# Fitting a minibinder to a (2Fe-2S)-binding protein

The surface this binder covers is built mostly from strands, with a short helical stretch and several loops alongside. It mixes hydrophobic side chains, a few charges and backbone groups available for hydrogen bonding. It belongs to a (2Fe-2S)-binding protein from Pseudomonadota, and the binder is a 77-residue miniprotein with three helices.

Target sequence: MSYVTLCKAKNIMEGELAAFSIDGDDVMLVWPDGGEMKAFQGTCPHQKVPLWSTFNGRIITCQFHNWVFDGRTGKGLSPTGCELKEYPLRIEDGMVQVQLQP

Starting binder: MELSERERRREEAKEIARRILEIAKNGMTIEEALKKVMKEYQKDYDDSDIPILTSRVIRVAMRVFRKEIEELRKKNQ

Co-folded model of the target and the binder:
Amino acid sequence: MSYVTLCKAKNIMEGELAAFSIDGDDVMLVWPDGGEMKAFQGTCPHQKVPLWSTFNGRIITCQFHNWVFDGRTGKGLSPTGCELKEYPLRIEDGMVQVQLQP
Amino acid sequence: MELSERERRREEAKEIARRILEIAKNGMTIEEALKKVMKEYQKDYDDSDIPILTSRVIRVAMRVFRKEIEELRKKNQ
Repeated sequence: MSYVTLCKAKNIMEGELAAFSIDGDDVMLVWPDGGEMKAFQGTCPHQKVPLWSTFNGRIITCQFHNWVFDGRTGKGLSPTGCELKEYPLRIEDGMVQVQLQP
Repeated sequence: MELSERERRREEAKEIARRILEIAKNGMTIEEALKKVMKEYQKDYDDSDIPILTSRVIRVAMRVFRKEIEELRKKNQ
């Protein structure tokens, strides 16, 4: 039940996404417009490859495979038939932290 | 001001994106140029900040320099 630190909270802005590689795990930190910071898996559920993604404040877009996910929920948008696993996230002492393992 | 800081970060990302594309014109793929340039920026930033800056650079590059990116990909084909 340990949390790992991704970054300082002040360094990410609303409407942004950032991809991290932590201890062999890929994680995307996402802050949707009008929403809360969320942490999702940073790899494609089907192919287990890192997502090279952009974010417009609502929609996560994989630039190589044209897959799209809802930035608030991680759910795939048609025709993407999968969803991104979500990790627990907390902000502690100004640091964004995520729990990668139960 | 918060608007000033958001604009500063966008302009920083735009300048980095421009530099990446200039390097890519010299025969390196955009992906290789991105990796090279972001490694140089590690000296000026905490390691945890580089993923954020990289993602910002990619977003700005795809929004501002789309035509240049498309042209470079044609040359590398």

At the start, the binder's helix 3 lies across the target from C7, A18 and F20 to W52, while helix 1 reaches the target's M13. Each step makes substitutions in the current lead, the best design up to that point. All structures and binding outcomes here are computed, and none has been checked by experiment.

1. T54R and R73F both sit in helix 3, where the binder's T54 has no lasting contact and R73 only grazes target W52. Does the variant gain or lose predicted affinity? It gains, and becomes the current lead. R54 hydrogen bonds to the backbone of target A19, F73 rests against target W52 and F64, and binder E31 adds a hydrogen bond to that tryptophan. Arginine's reach and an aromatic partner for two aromatic rings could both help, though their contributions cannot be separated.

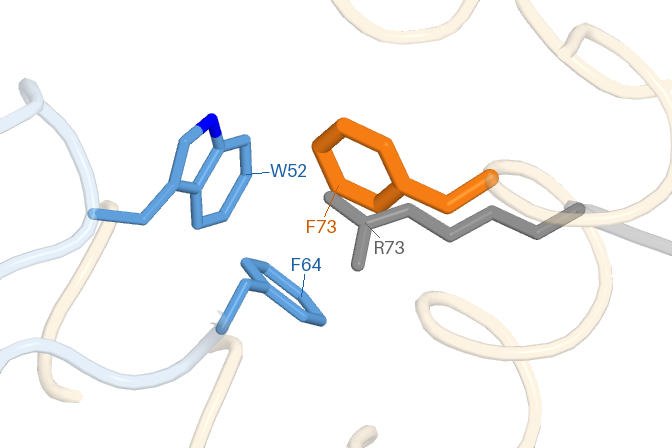
R73F beside target W52 and F64, with the old binder laid onto the new pose, the old side chain gray, the new one orange and target residues blue. Throughout, dashed lines are the polar contacts of just the one model drawn; the description keeps to bonds found in a majority of the models.

2. R54Y replaces the arginine bonded to target A19, and I58G removes a helix 3 side chain lying against target L51 and W52. Is this variant predicted to be a stronger binder? No, a weaker one. Y54 meets target P50 and L51 and bonds to the latter's backbone, but G58 hardly reaches the target. Glycine gives up hydrophobic surface and tends to loosen helices, which may outweigh anything tyrosine adds.

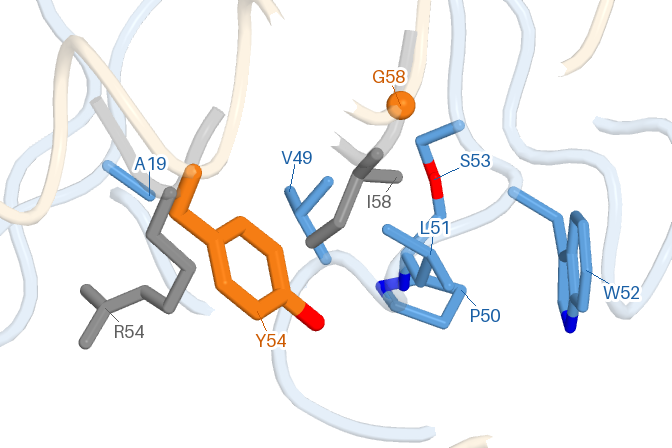
R54Y and I58G near target A19, P50, L51 and W52.

3. I52F changes a helix 3 residue nestled among target C7, N11, A18 and F20, while I58N changes the contact with target L51 and W52. Will the modelled binder engage more strongly? No, far less strongly. It cannot be placed on the target with confidence, so there are no new contacts to read. A rigid ring may fit poorly at 52, and asparagine may be too polar for 58.

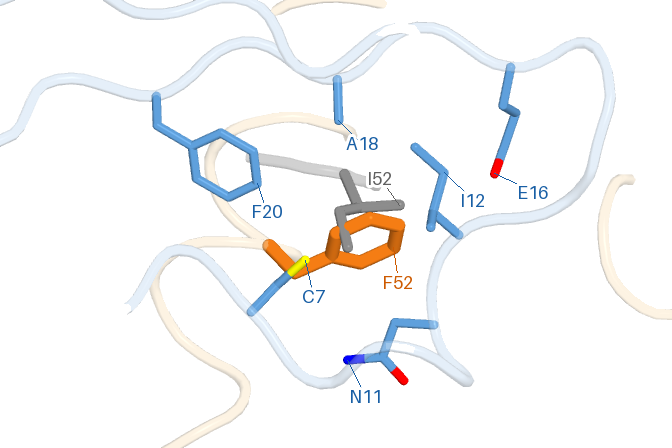
I52F among target C7, N11, I12, A18 and F20.

4. Farther along helix 3, M62L replaces a methionine touching target W52, T54, Q63 and F64, and F73E replaces the ring against target W52 and F64. Is the pair an improvement in predicted binding? No, a regression. L62 keeps only target T54, and E73 holds no stable contact. Binder I30 and E31 also let go of the tryptophan, so thinner coverage of the aromatic patch is a likely cause.

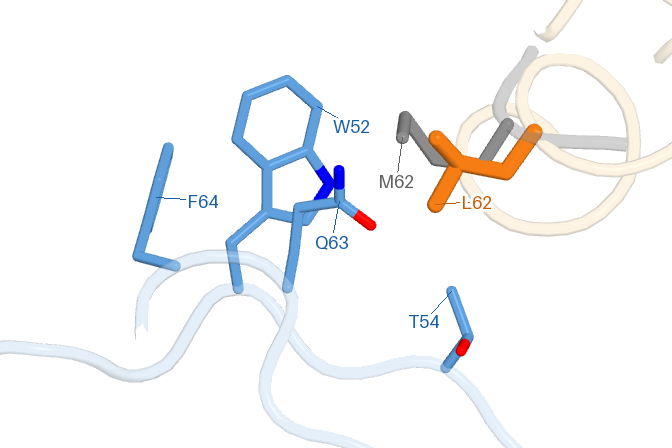
M62L with target W52, T54, Q63 and F64.

5. L34Y in helix 2 and I69Y in helix 3 alter two residues touching target W52, with I69 also reaching target F64. Does computed affinity rise or fall? It falls. Y34 makes no lasting contact and Y69 keeps only the tryptophan. Binder M62 loses both target rings, and R54 loses its backbone bond. Two tyrosines may be too bulky for this cluster.

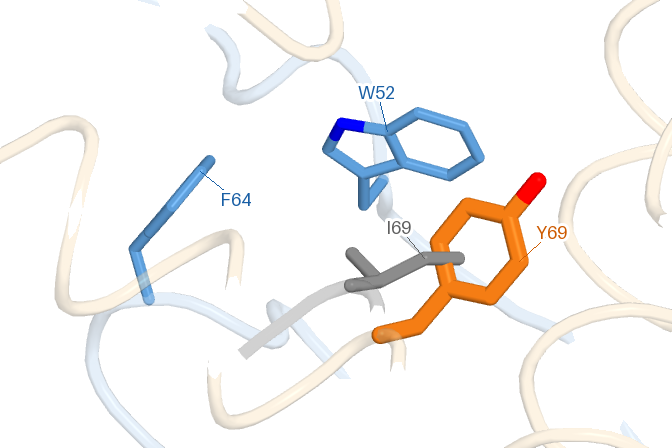
I69Y beside target W52 and F64.

6. I30M changes a helix 2 contact with target W52, and I52G strips away the side chain set among target C7, N11, A18 and F20. Is the result a stronger binder in the model? No, a much weaker one. M30 still touches the tryptophan, but G52 holds nothing, the binder shifts, and its R6 and R9 leave target M13. The missing isoleucine is the likelier culprit, since it may fix the position of the helix.

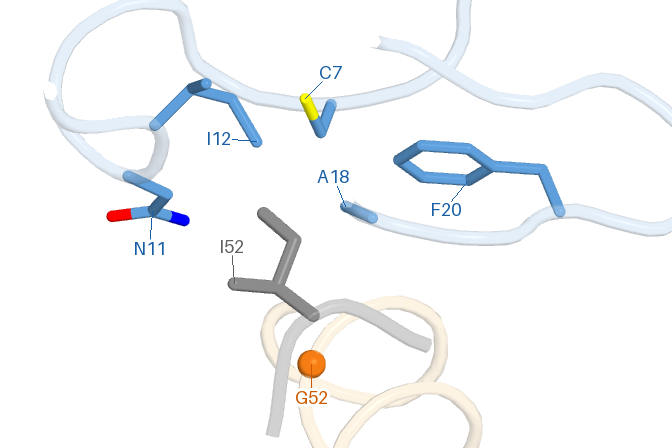
I52G with target C7, N11, I12, A18 and F20.

7. I30A shortens a side chain on target W52, and F73E puts a charge in place of the ring touching target W52 and F64. Will they strengthen the predicted grip? No, it is about as strong, and the current lead stays. A30 still reaches the tryptophan, and this time E73 touches target F64. Glutamate at 73 is therefore not always costly, though the contacts do not explain why this pairing tolerates it.

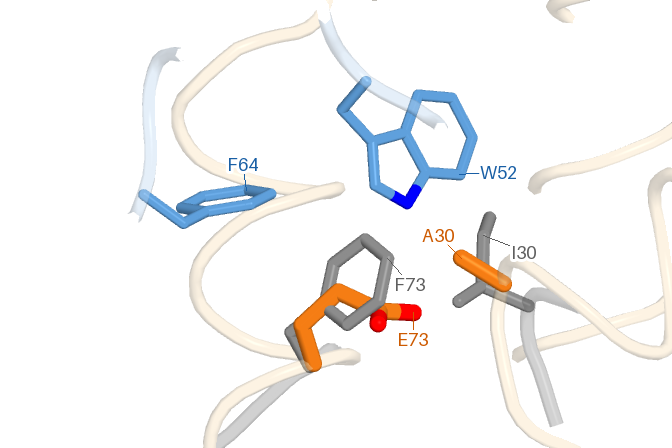
F73E and I30A around target W52 and F64.

8. P51D and I52Y change neighbors early in helix 3. Both old residues touch target F20, and I52 also meets target C7, N11 and A18. Does modelled binding improve? No, it is neither better nor worse, and neither substitution is kept. D51 stays on target F20, while Y52 lies against target N11 and I12 and bonds to the N11 backbone. The binder shifts and its D49 pairs with target K8, so new polar contacts may offset lost packing.

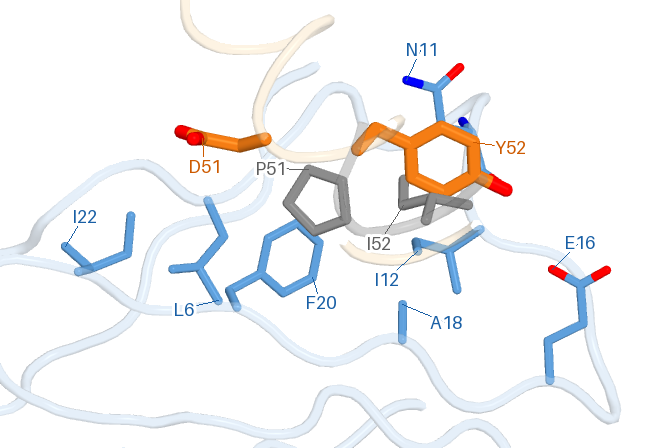
I52Y and P51D near target N11, I12, A18 and F20.

9. I52Q puts an amide where isoleucine meets target C7, N11, A18 and F20, and F73M swaps the ring on target W52 and F64 for a flexible chain. Is affinity expected to go up or down? Sharply down, with no reliable bound arrangement. Burying an amide without suitable partners is costly and could explain this, although methionine may contribute.

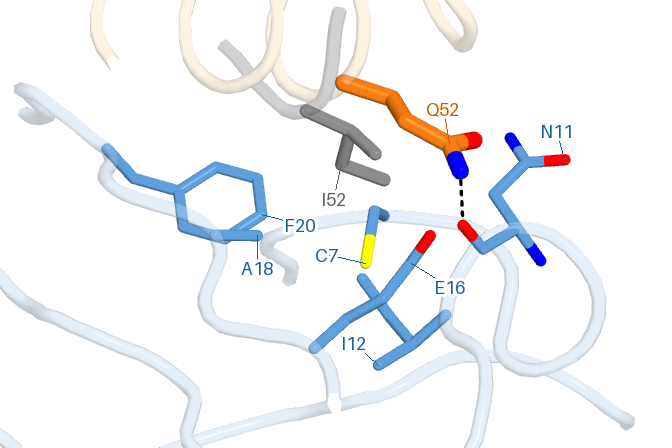
I52Q among target C7, N11, I12, A18 and F20.

10. D46S alters the binder loop residue that forms a salt bridge with target K8, and F73E again replaces the partner of target W52 and F64. Is this a stronger binder by prediction? No, it is weaker. Neither new residue keeps a steady contact, and binder I30 and E31 lose the tryptophan. The likely cost is a looser hold at both ends of the interface.

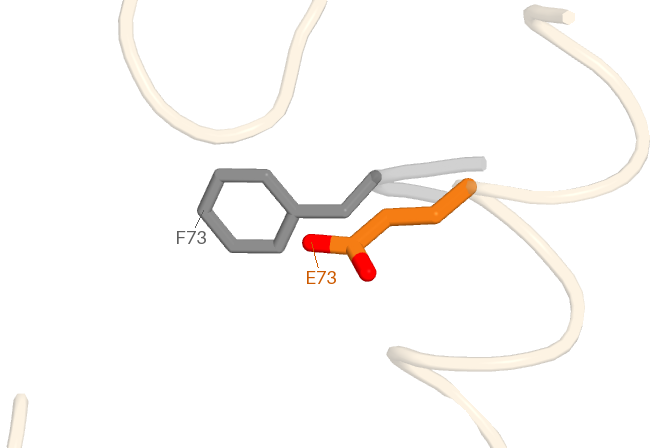
F73E with the old binder laid onto the new pose and no target residue near enough to draw.

11. I52M unbranches the side chain among target C7, N11, A18 and F20, while R54N shortens the one bonded to target A19. Will the binder hold on more strongly in the model? No, much less strongly, and its placement becomes uncertain. Methionine may lack the compact shape that fits here, and asparagine may fall short of the target backbone.

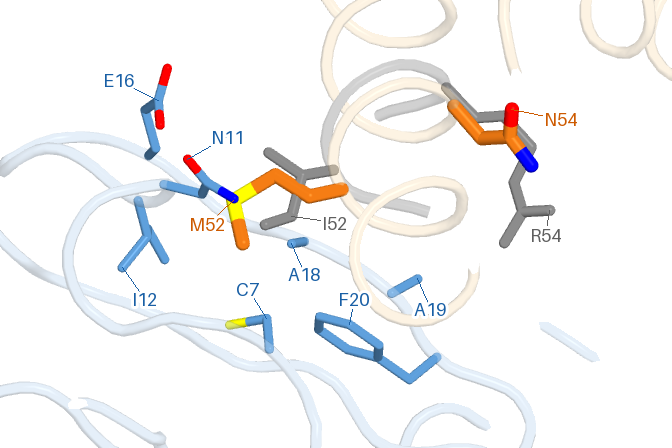
I52M and R54N near target C7, N11, A18, A19 and F20.

12. R9M changes a helix 1 arginine lying on target M13, and I69T changes a contact with target W52 and F64. Do they improve computed binding? No, they bring a large regression. With no trustworthy complex to inspect, the reason is a guess: threonine offers the rings less hydrophobic surface, and methionine lacks arginine's charge and hydrogen bond donors.

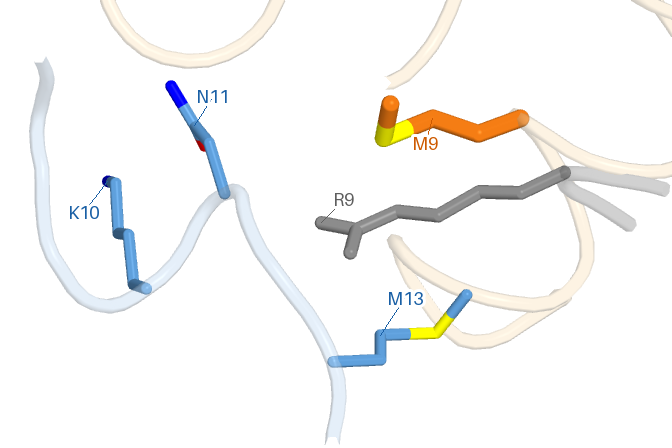
R9M near target K10, N11 and M13, with the variant laid onto the earlier design's pose.

13. I52T alters the contact with target C7, N11, A18 and F20. One helical turn away, S55D replaces a serine that touches target A18 and bonds to the A19 backbone. Is predicted affinity gained or lost? A great deal is lost, and no convincing pose emerges. Threonine probably fills the site less well, while aspartate brings a charge close to backbone carbonyls to which it cannot donate a hydrogen bond.

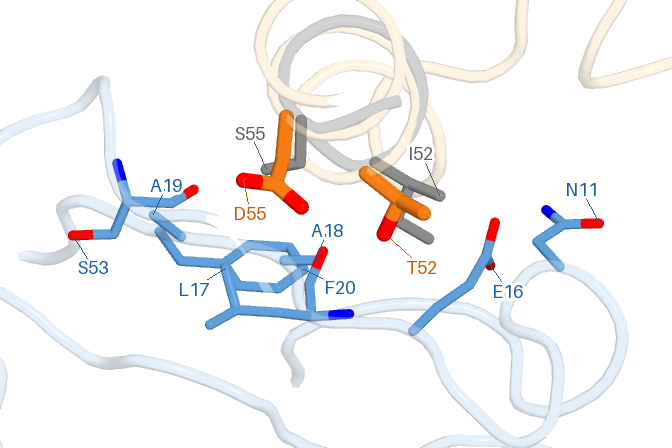
I52T and S55D near target N11, A18, A19 and F20, with the variant laid onto the earlier design's pose.

14. S55N changes the same serine beside target A18 and A19, and F73H puts a more polar ring at the contact with target W52 and F64. Is the variant expected to bind more tightly? No, about as well, so the current lead stands. N55 keeps serine's contacts and adds target L17, while H73 has no stable partner. A gain and a loss may be cancelling.

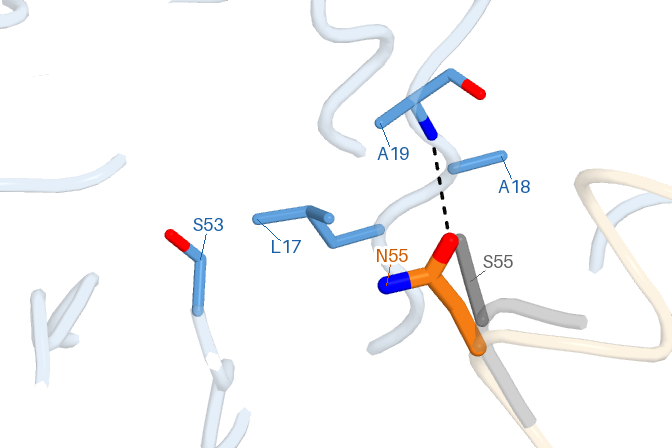
S55N beside target L17, A18, A19 and S53.

15. S55N returns at the serine facing target A18 and A19, now with R59N, which replaces a helix 3 arginine that only brushes target G15, T54, F55 and N56. Will this pair make the predicted interaction stronger? Yes, stronger, and both enter the current lead. N55 again adds target L17, while N59 rests on target T54 and bonds to the backbone of target F55. Short amides seem well matched to these strands, though neither is tested alone.

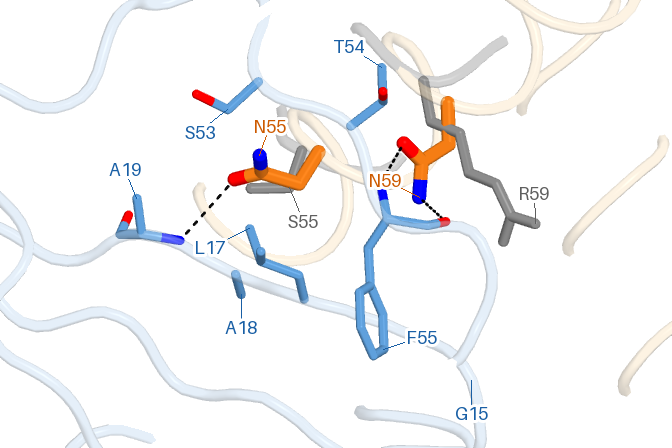
S55N and R59N with target L17, A18, A19, T54 and F55.

16. R9S shortens an arginine that now bonds to the backbone of target K10 and lies on target M13, and D46W removes the charge paired with target K8. Is that an improvement in the model? No, a steep regression. Neither replacement finds a lasting contact, and binder R6 and R54 lose their backbone bonds too. These outer polar contacts may help seat the whole binder.

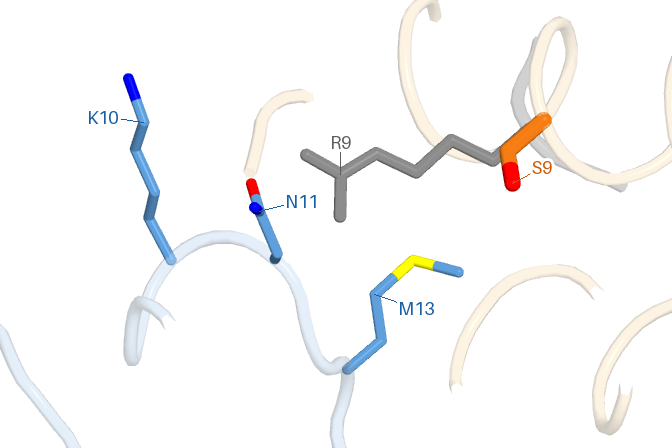
R9S near target K10, N11 and M13.

17. R6E reverses the charge of a helix 1 residue that touches target M13 and bonds to the E14 backbone. N55L replaces the amide that touches target L17 and A18 and bonds to A19. Does computed affinity climb or drop? It drops heavily, leaving no dependable pose. Neither new side chain can donate a hydrogen bond, and target E14 and E16 may repel the glutamate.

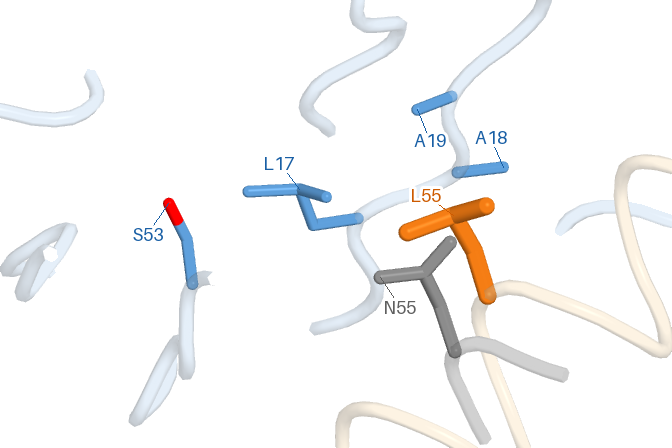
N55L beside target L17, A18, A19 and S53.

18. I30M and M38I both lie in helix 2, where I30 touches target W52 and M38 has no regular contact with the target. Is this variant a stronger predicted binder? Yes, and it becomes the current lead. M30 stays on the tryptophan and I38 stays out of contact, so the contacts do not explain the gain. A subtle change in fit or in the binder's internal packing is possible.

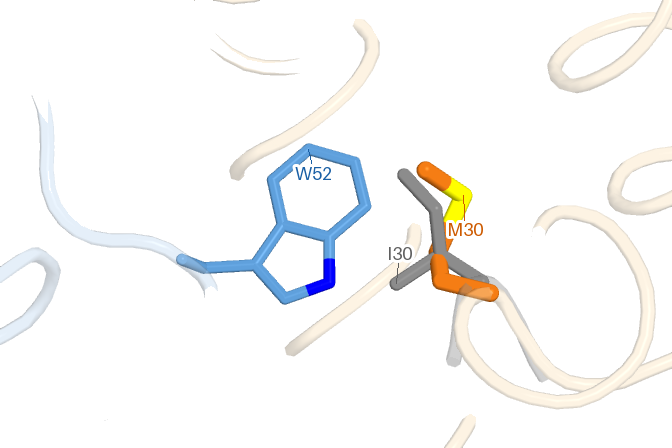
I30M beside target W52.

The best design overall comes from step 18 and carries I30M, M38I, T54R, S55N, R59N and R73F. It is predicted to bind far better than the starting design, with a confidently modelled interface.

Final binder: MELSERERRREEAKEIARRILEIAKNGMTMEEALKKVIKEYQKDYDDSDIPILRNRVINVAMRVFRKEIEELFKKNQ

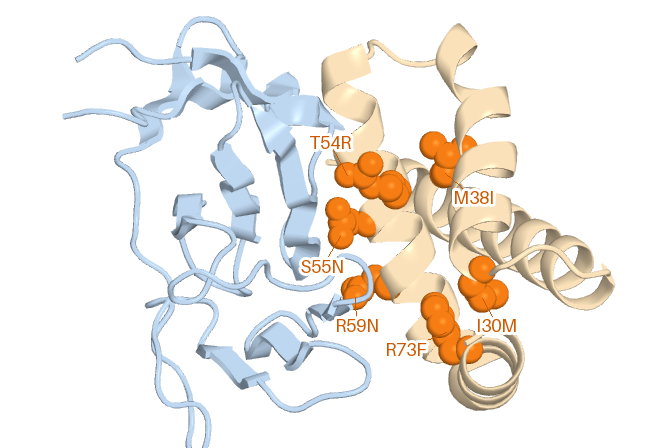
The whole final complex, with the target pale blue, the binder pale orange and side chains that differ from the start as orange spheres.

The predictions favor a binder that covers two hydrophobic areas. Around target C7, A18 and F20, they favor isoleucine at binder position 52. Every pair that replaces it fares far worse, except tyrosine with P51D, which only breaks even in a shifted pose. Around target W52 and F64, they favor a nonpolar cluster of binder M30, L34, I58, M62 and F73, although position 73 tolerates substitution in some pairings.

Between those areas, the predictions favor side chains that hydrogen bond to the target's backbone: binder R54 and N55 to target A19, and binder N59 to target F55. At the rim, they favor keeping binder R6, R9 and R56 along the target stretch from K10 to E16, and binder D46 opposite target K8.

Because all substitutions come in pairs, the cautions are inferences. The predictions argue against glycine at binder positions 52 or 58, paired tyrosines at 34 and 69, aspartate or leucine at 55, and removing or reversing the charges at the rim.